# Substitutions in a nanobody against a Streptomyces PqqD family protein

The target was a PqqD family protein from Streptomyces.

Target sequence: MSGTQQNVHTSVPTRRLDARVRNVRGQMMVAGPTQAFELSETAAFIWKQIDGSNTVAQIGRLLASEYEVDEQTAVEDTAEVIAELAASSVITLA

Starting nanobody, numbered sequentially along the chain: QVQLQESGGGLVQAGGSLRLSCTASGRTYRILAVGWFRQAPGKEREFVATVLWSTGSTDYADSVKGRFTISRDNAKNTVYLQMNSLKPEDTAVYYCAADKSVSGISPDDFKYWGQGTQVTVSS

Structure prediction before any mutation:
Amino acid sequence: MSGTQQNVHTSVPTRRLDARVRNVRGQMMVAGPTQAFELSETAAFIWKQIDGSNTVAQIGRLLASEYEVDEQTAVEDTAEVIAELAASSVITLA
Amino acid sequence: QVQLQESGGGLVQAGGSLRLSCTASGRTYRILAVGWFRQAPGKEREFVATVLWSTGSTDYADSVKGRFTISRDNAKNTVYLQMNSLKPEDTAVYYCAADKSVSGISPDDFKYWGQGTQVTVSS
Repeated sequence: MSGTQQNVHTSVPTRRLDARVRNVRGQMMVAGPTQAFELSETAAFIWKQIDGSNTVAQIGRLLASEYEVDEQTAVEDTAEVIAELAASSVITLA
Repeated sequence: QVQLQESGGGLVQAGGSLRLSCTASGRTYRILAVGWFRQAPGKEREFVATVLWSTGSTDYADSVKGRFTISRDNAKNTVYLQMNSLKPEDTAVYYCAADKSVSGISPDDFKYWGQGTQVTVSS
């Protein structure tokens, strides 16, 4: 697991093959190795952009466009969500 | 960053009602859930209720089910806790808390906290 925050913007997240996604009553849930947890609306949007090709910065620019948030803020917020997902062992970073 | 401001606490007689408010500001688009916790003197902080920001789905501690109702007003970025049929054991400082983008119900899972509001229920 990469622990450096300064490198995360160029990192390419990938969903782990064993992570499972469900929608329960309109709420996206992701099952990690120990438990399932809910994703916020913006975390769900970010999750959908994780395809093994987009960098964190590229996903952030998509978030900025979707939610009309300035690009720097959106990239920083995306990096924080990615870190939360990595800590929950549902994605890996390259 | 998210700031949370509670209001609505006070002194009430047993059997009475209070409505607490928690107003969120800042980067609220990131919030998954808002919850209420409470802490009585000499006790650990305990979960009271949560509401999911996007869907409005709720959850409650067993000790308050049927008496407390959590709700939200998206237009005002505000969450309410309606407390009915109050008992002396409900006396505590009530904290509003918001988690980040991944859920959890323990205090350690919630990232942002208000300063708390005192609720005192006299017998």

Every structure and outcome here came from computational prediction of the binding interface, and none was measured.

## 1. Y29R and S103N

Let's talk about Y29R with S103N, which was predicted to hurt binding badly. The binder's Y29, in CDR1, had nestled against target T42, L63, Y67, V69 and D77, while S103, in CDR3, hydrogen-bonded to target E38. The mutant had no reliable pose, and neither substitution could be blamed alone.

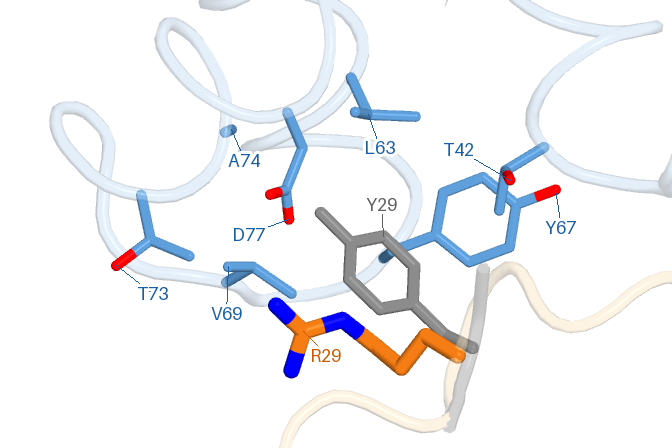
Y29R overlaid on the parent's pose, with the old side chain gray, the new one orange and target residues, including L63, Y67 and V69, blue. In every panel, a dashed line is a polar contact in that particular model; the text goes by what most predictions agree on, which may be fewer bonds.

## 2. Y29S and S103A

When Y29S and S103A were modeled together, the complex was strongly destabilized, with no dependable pose. Serine was probably too small to fill the tyrosine's largely hydrophobic site, and alanine lacked the hydroxyl for bonding to target E38. Either loss could have mattered.

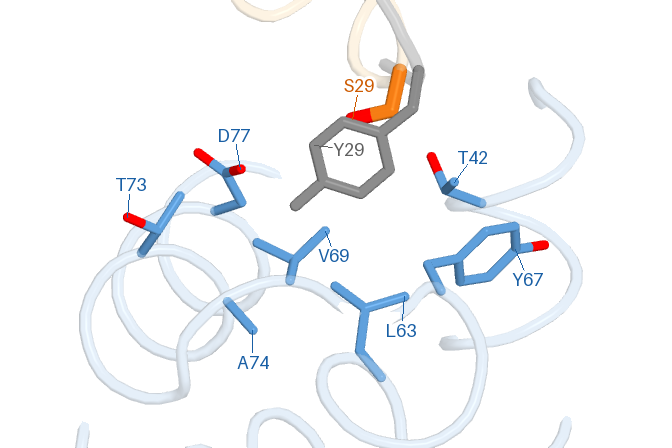
Y29S overlaid on the parent's pose, near target T42, L63, Y67 and V69.

## 3. S103R and G104K

Against the target, the S103R and G104K mutant was predicted to outperform the parent sequence. In CDR3, R103 replaced serine's hydrogen bond to target E38 with a salt bridge and a backbone-to-backbone hydrogen bond. K104 lay against target Q35 and F37, where glycine had made no lasting contact.

Elsewhere, binder K100 gained a salt bridge to target E80, and binder S54 lost its hydrogen bond to target Q27. A firmer hold on the target's strand may explain the gain. Both substitutions were carried forward.

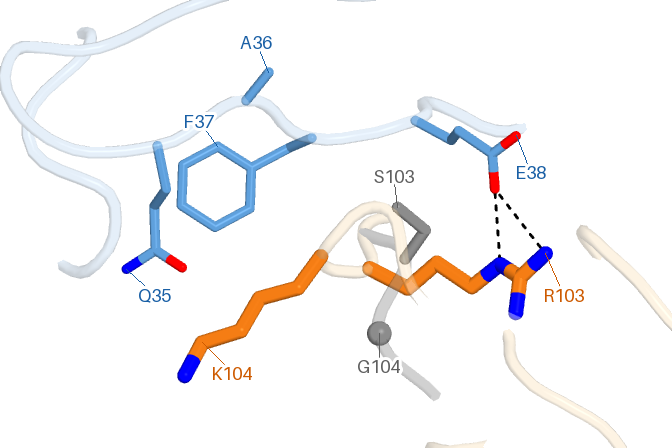
S103R and G104K beside target Q35, A36, F37 and E38.

## 4. I31L

Our calculations indicated that I31L strongly disfavored complex formation, leaving no trustworthy pose. The binder's I31 had only grazed target S40, so contacts did not explain this. Perhaps isoleucine's branching helped shape CDR1.

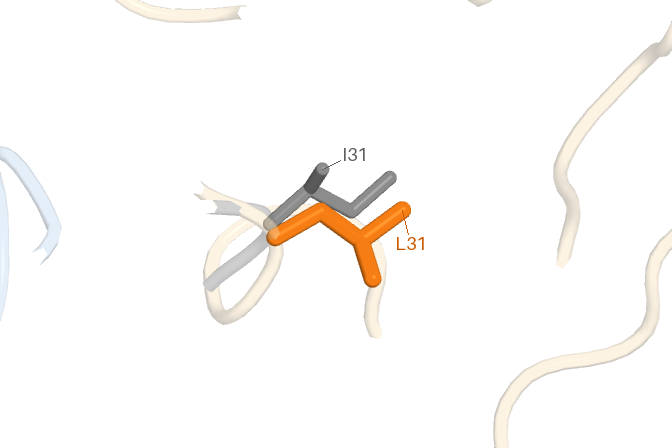
I31L overlaid on the parent's pose, with no target residue close enough to draw.

## 5. S101T

Next came S101T, which was predicted to hurt binding. Threonine kept this CDR3 position's backbone hydrogen bond with target S40, touched target V81 and hydrogen-bonded to target E84. However, binder R27, Y29 and I105 lost contact with target T73, L63 and F37, respectively. The extra methyl group may have nudged both loops out of place.

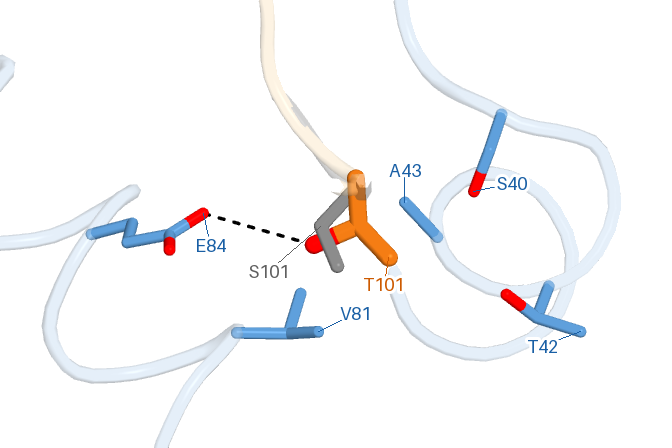
S101T among target S40, T42, A43, V81 and E84.

## 6. R27N and S101N

When R27N and S101N were modeled, the complex was severely destabilized and its pose uncertain. The binder's R27, in CDR1, had formed salt bridges with target E76 and D77, which neutral asparagine could not reproduce. Position 101 also grew bulkier beside target S40, so there were two plausible causes.

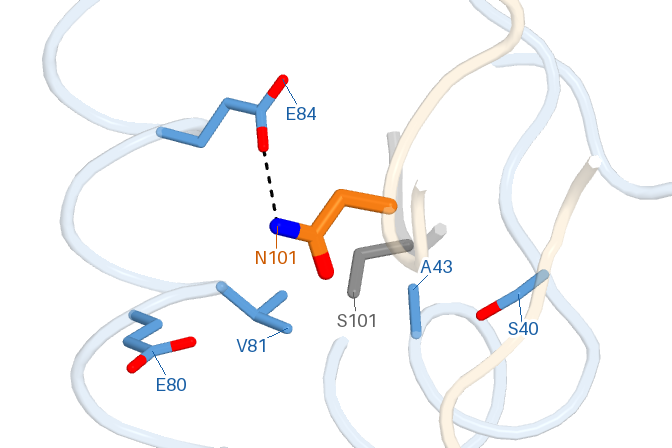
S101N near target S40, A43, V81 and E84.

## 7. S54K

Against the target, the S54K mutant fared far worse in prediction than the parent sequence, with no credible pose. The binder's S54, in CDR2, had only brushed target Q27 and E41. Lysine might have seemed a good partner for that glutamate, and the contacts left the result unexplained.

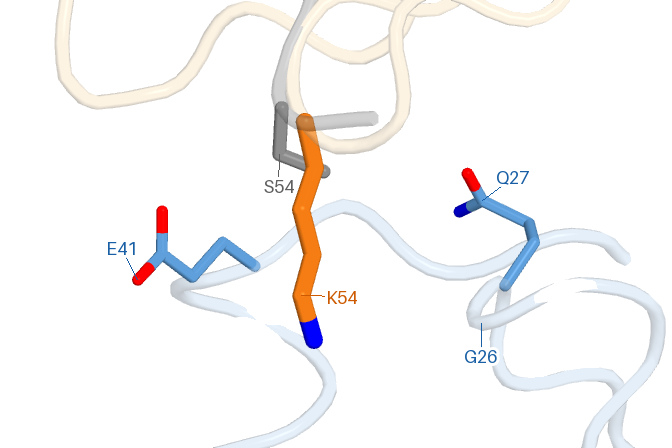
S54K near target G26, Q27 and E41.

## 8. V102K

Our calculations indicated that V102K heavily disfavored complex formation, and no pose could be trusted. The binder's V102, in CDR3, had rested against target F37, L39, E84 and L85. Despite the glutamate, these surroundings were mostly hydrophobic and probably ill suited to a long, charged side chain.

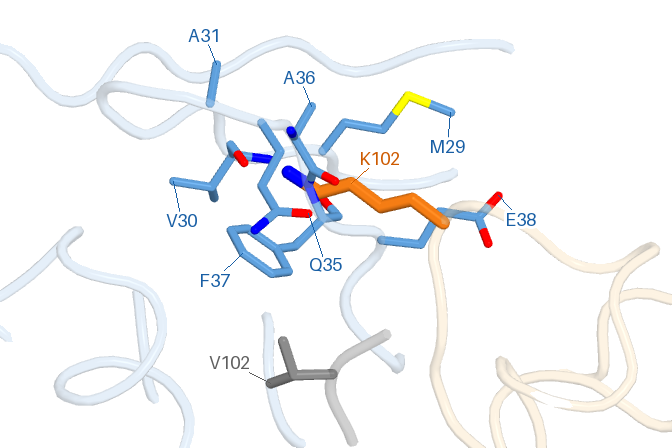
V102K overlaid on the parent's pose, near target A36, F37 and E38.

## 9. R27V

Let's turn to R27V, which was predicted to weaken binding greatly and gave no reliable pose. The binder's arginine had lain along target T73 and paired with E76 and D77. Valine, like asparagine earlier, was short and uncharged, suggesting that this acidic helix called for reach and positive charge.

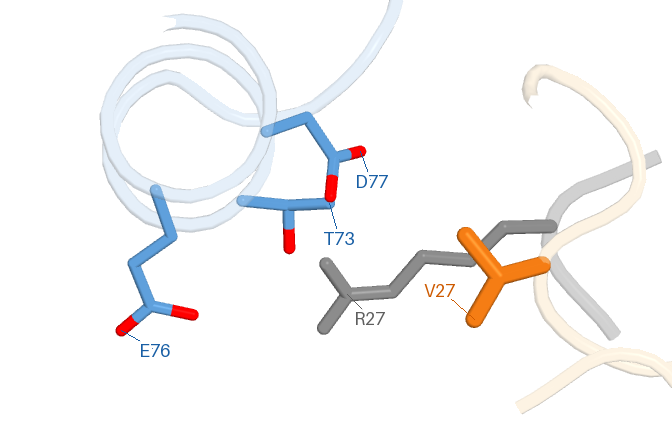
R27V overlaid on the parent's pose, beside target T73, E76 and D77.

## 10. Y29N

When Y29N was modeled, the complex was greatly destabilized, without a convincing pose. This mutant isolated binder position 29. Tyrosine had combined ring contacts against target L63, Y67 and V69 with a hydrogen bond to D77, and small, polar asparagine presumably could not do both jobs.

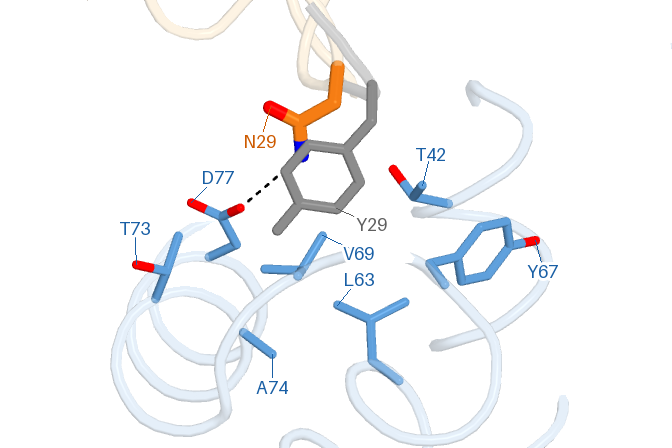
Y29N among target T42, L63, Y67, V69 and D77.

## 11. R30H and R103M

Against the target, the R30H and R103M mutant was predicted to fall far below the parent sequence, and its placement was uncertain. Binder R30, in CDR1, had made salt bridges to target D77 and E80, and binder R103 to target E38. Mostly neutral histidine and nonpolar methionine probably forfeited that attraction, though their effects could not be separated.

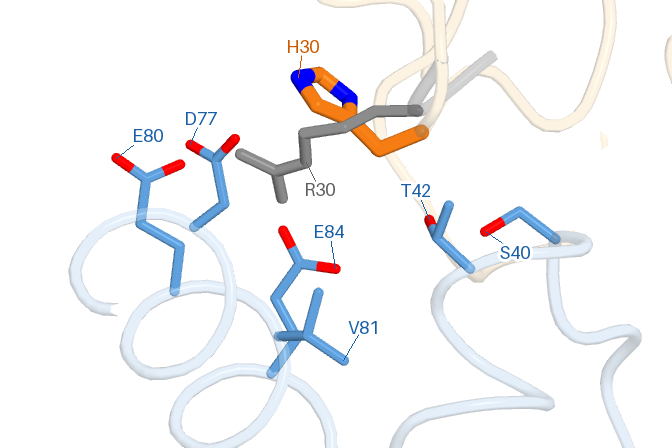
R30H near target D77, E80 and E84.

## 12. K100L and K104D

Our calculations indicated that K100L with K104D strongly favored complex formation. In CDR3, L100 gave up lysine's salt bridge to target E80 and made no persistent contact. D104 stayed against target F37 but no longer rested on Q35.

These contacts did not explain the gain. Removing two lysines may have eased repulsion within the loop, but neither substitution was tested alone. Both entered the parent sequence.

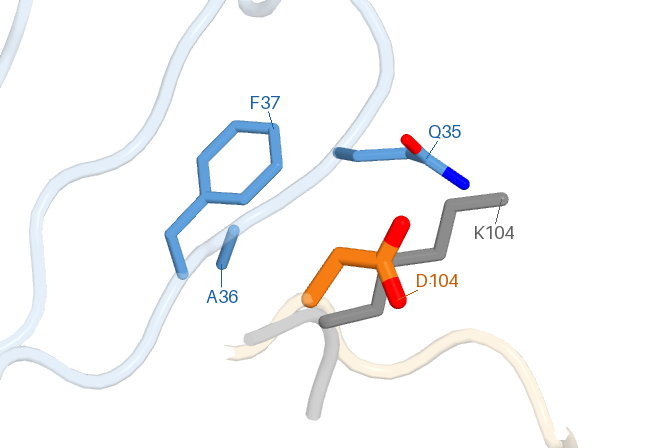
K104D beside target Q35, A36 and F37.

## 13. Y29K and L52Y

Now consider Y29K with L52Y, predicted to hurt binding severely. Binder K29 kept the backbone hydrogen bond to target T42 and still touched V69, but lost L63, Y67 and D77. In CDR2, Y52 traded leucine's contact with target Q27 for contact and a hydrogen bond with E38. Given Y29N, losing the ring at 29 seemed the likelier cause.

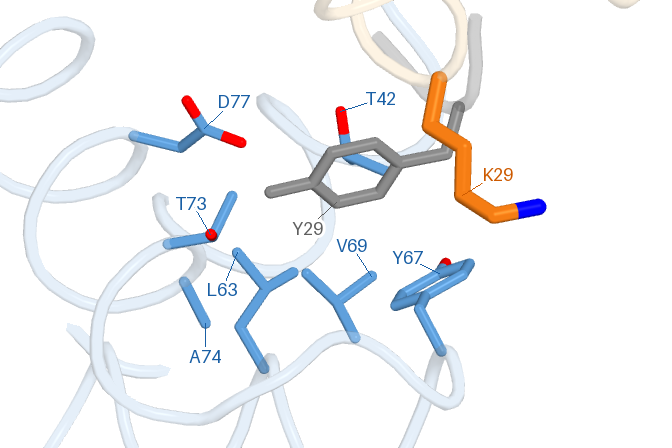
Y29K among target T42, L63, Y67, V69 and D77.

## 14. Y29N and K111R

When Y29N and K111R were modeled, the complex was sharply destabilized, with no dependable pose. Binder K111, in CDR3, had only skimmed target E84. Y29N alone had already been very damaging, so this said little about R111 except that it offered no rescue.

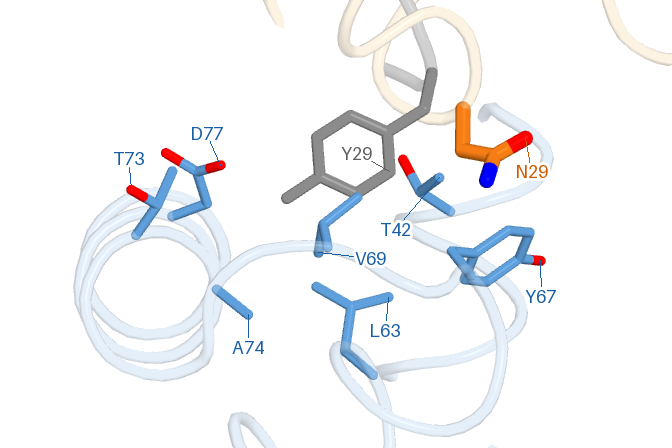
Y29N near target T42, L63, Y67 and V69.

## 15. L52I

Against the target, the L52I mutant was predicted to do better than the parent sequence, and it was carried forward. The binder's leucine had leaned on target Q27, whereas isoleucine hardly reached it. Contacts therefore did not account for the gain, although a beta-branched residue may have steadied CDR2.

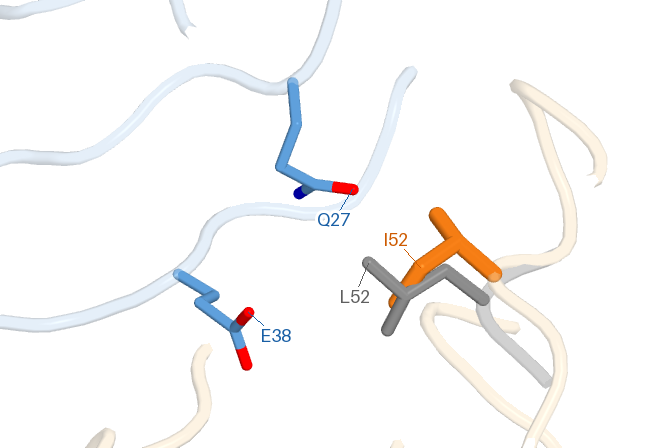
L52I near target Q27 and E38.

## 16. L32K

Our calculations indicated that L32K strongly disfavored complex formation. Binder L32, in CDR1, had lain across target E38, L39 and S40. Lysine still touched S40 and hydrogen-bonded to the E38 backbone, and binder V102 gained contacts with target V81 and E84. But binder S101 and R103 lost their backbone bonds to target S40 and E38, and R103 lost its salt bridge. Lysine apparently displaced CDR3 from the strand.

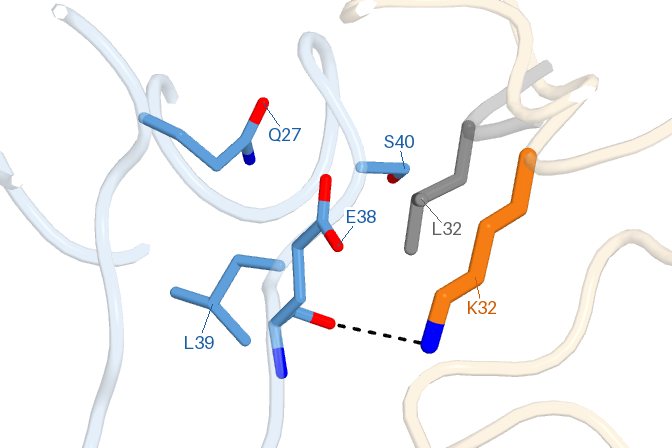
L32K beside target Q27, E38, L39 and S40.

## What the target wanted

The best design came from mutant 15 and carried L52I, K100L, S103R and G104D. It was predicted to bind far better than the start, with a confidently modeled interface.

Final sequence: QVQLQESGGGLVQAGGSLRLSCTASGRTYRILAVGWFRQAPGKEREFVATVIWSTGSTDYADSVKGRFTISRDNAKNTVYLQMNSLKPEDTAVYYCAADLSVRDISPDDFKYWGQGTQVTVSS

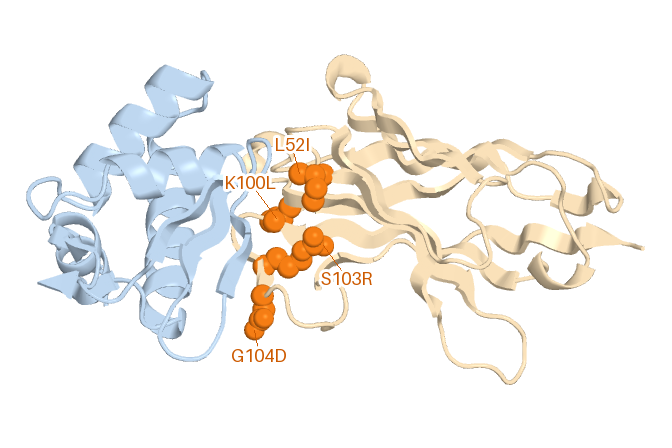
The final complex, with the target pale blue, the binder pale orange and side chains that differ from the start as orange spheres.

On the target's helical face, the predictions favored tyrosine at binder position 29, set against target T42, L63, Y67 and V69 and hydrogen-bonded to D77. They favored flanking arginines at 27 and 30 for target D77 and E80, although R30 was never changed alone.

Along the target's strand, they favored backbone pairing of binder S101, R103 and I105 with target S40, E38 and A36. That arrangement went with a small serine at 101, hydrophobic L32 and V102, and an arginine at 103 to meet target E38. Binder D104 touched target F37 and, in the final model, hydrogen-bonded to Q35. Isoleucine was preferred at 31 and 52 despite little contact.

The predictions argued against replacing Y29 with polar or charged residues, enlarging S101, or removing the arginines that faced acidic residues. Nearby acids did not make positive charge welcome everywhere: lysine at binder position 32, 54 or 102 was predicted to weaken binding greatly.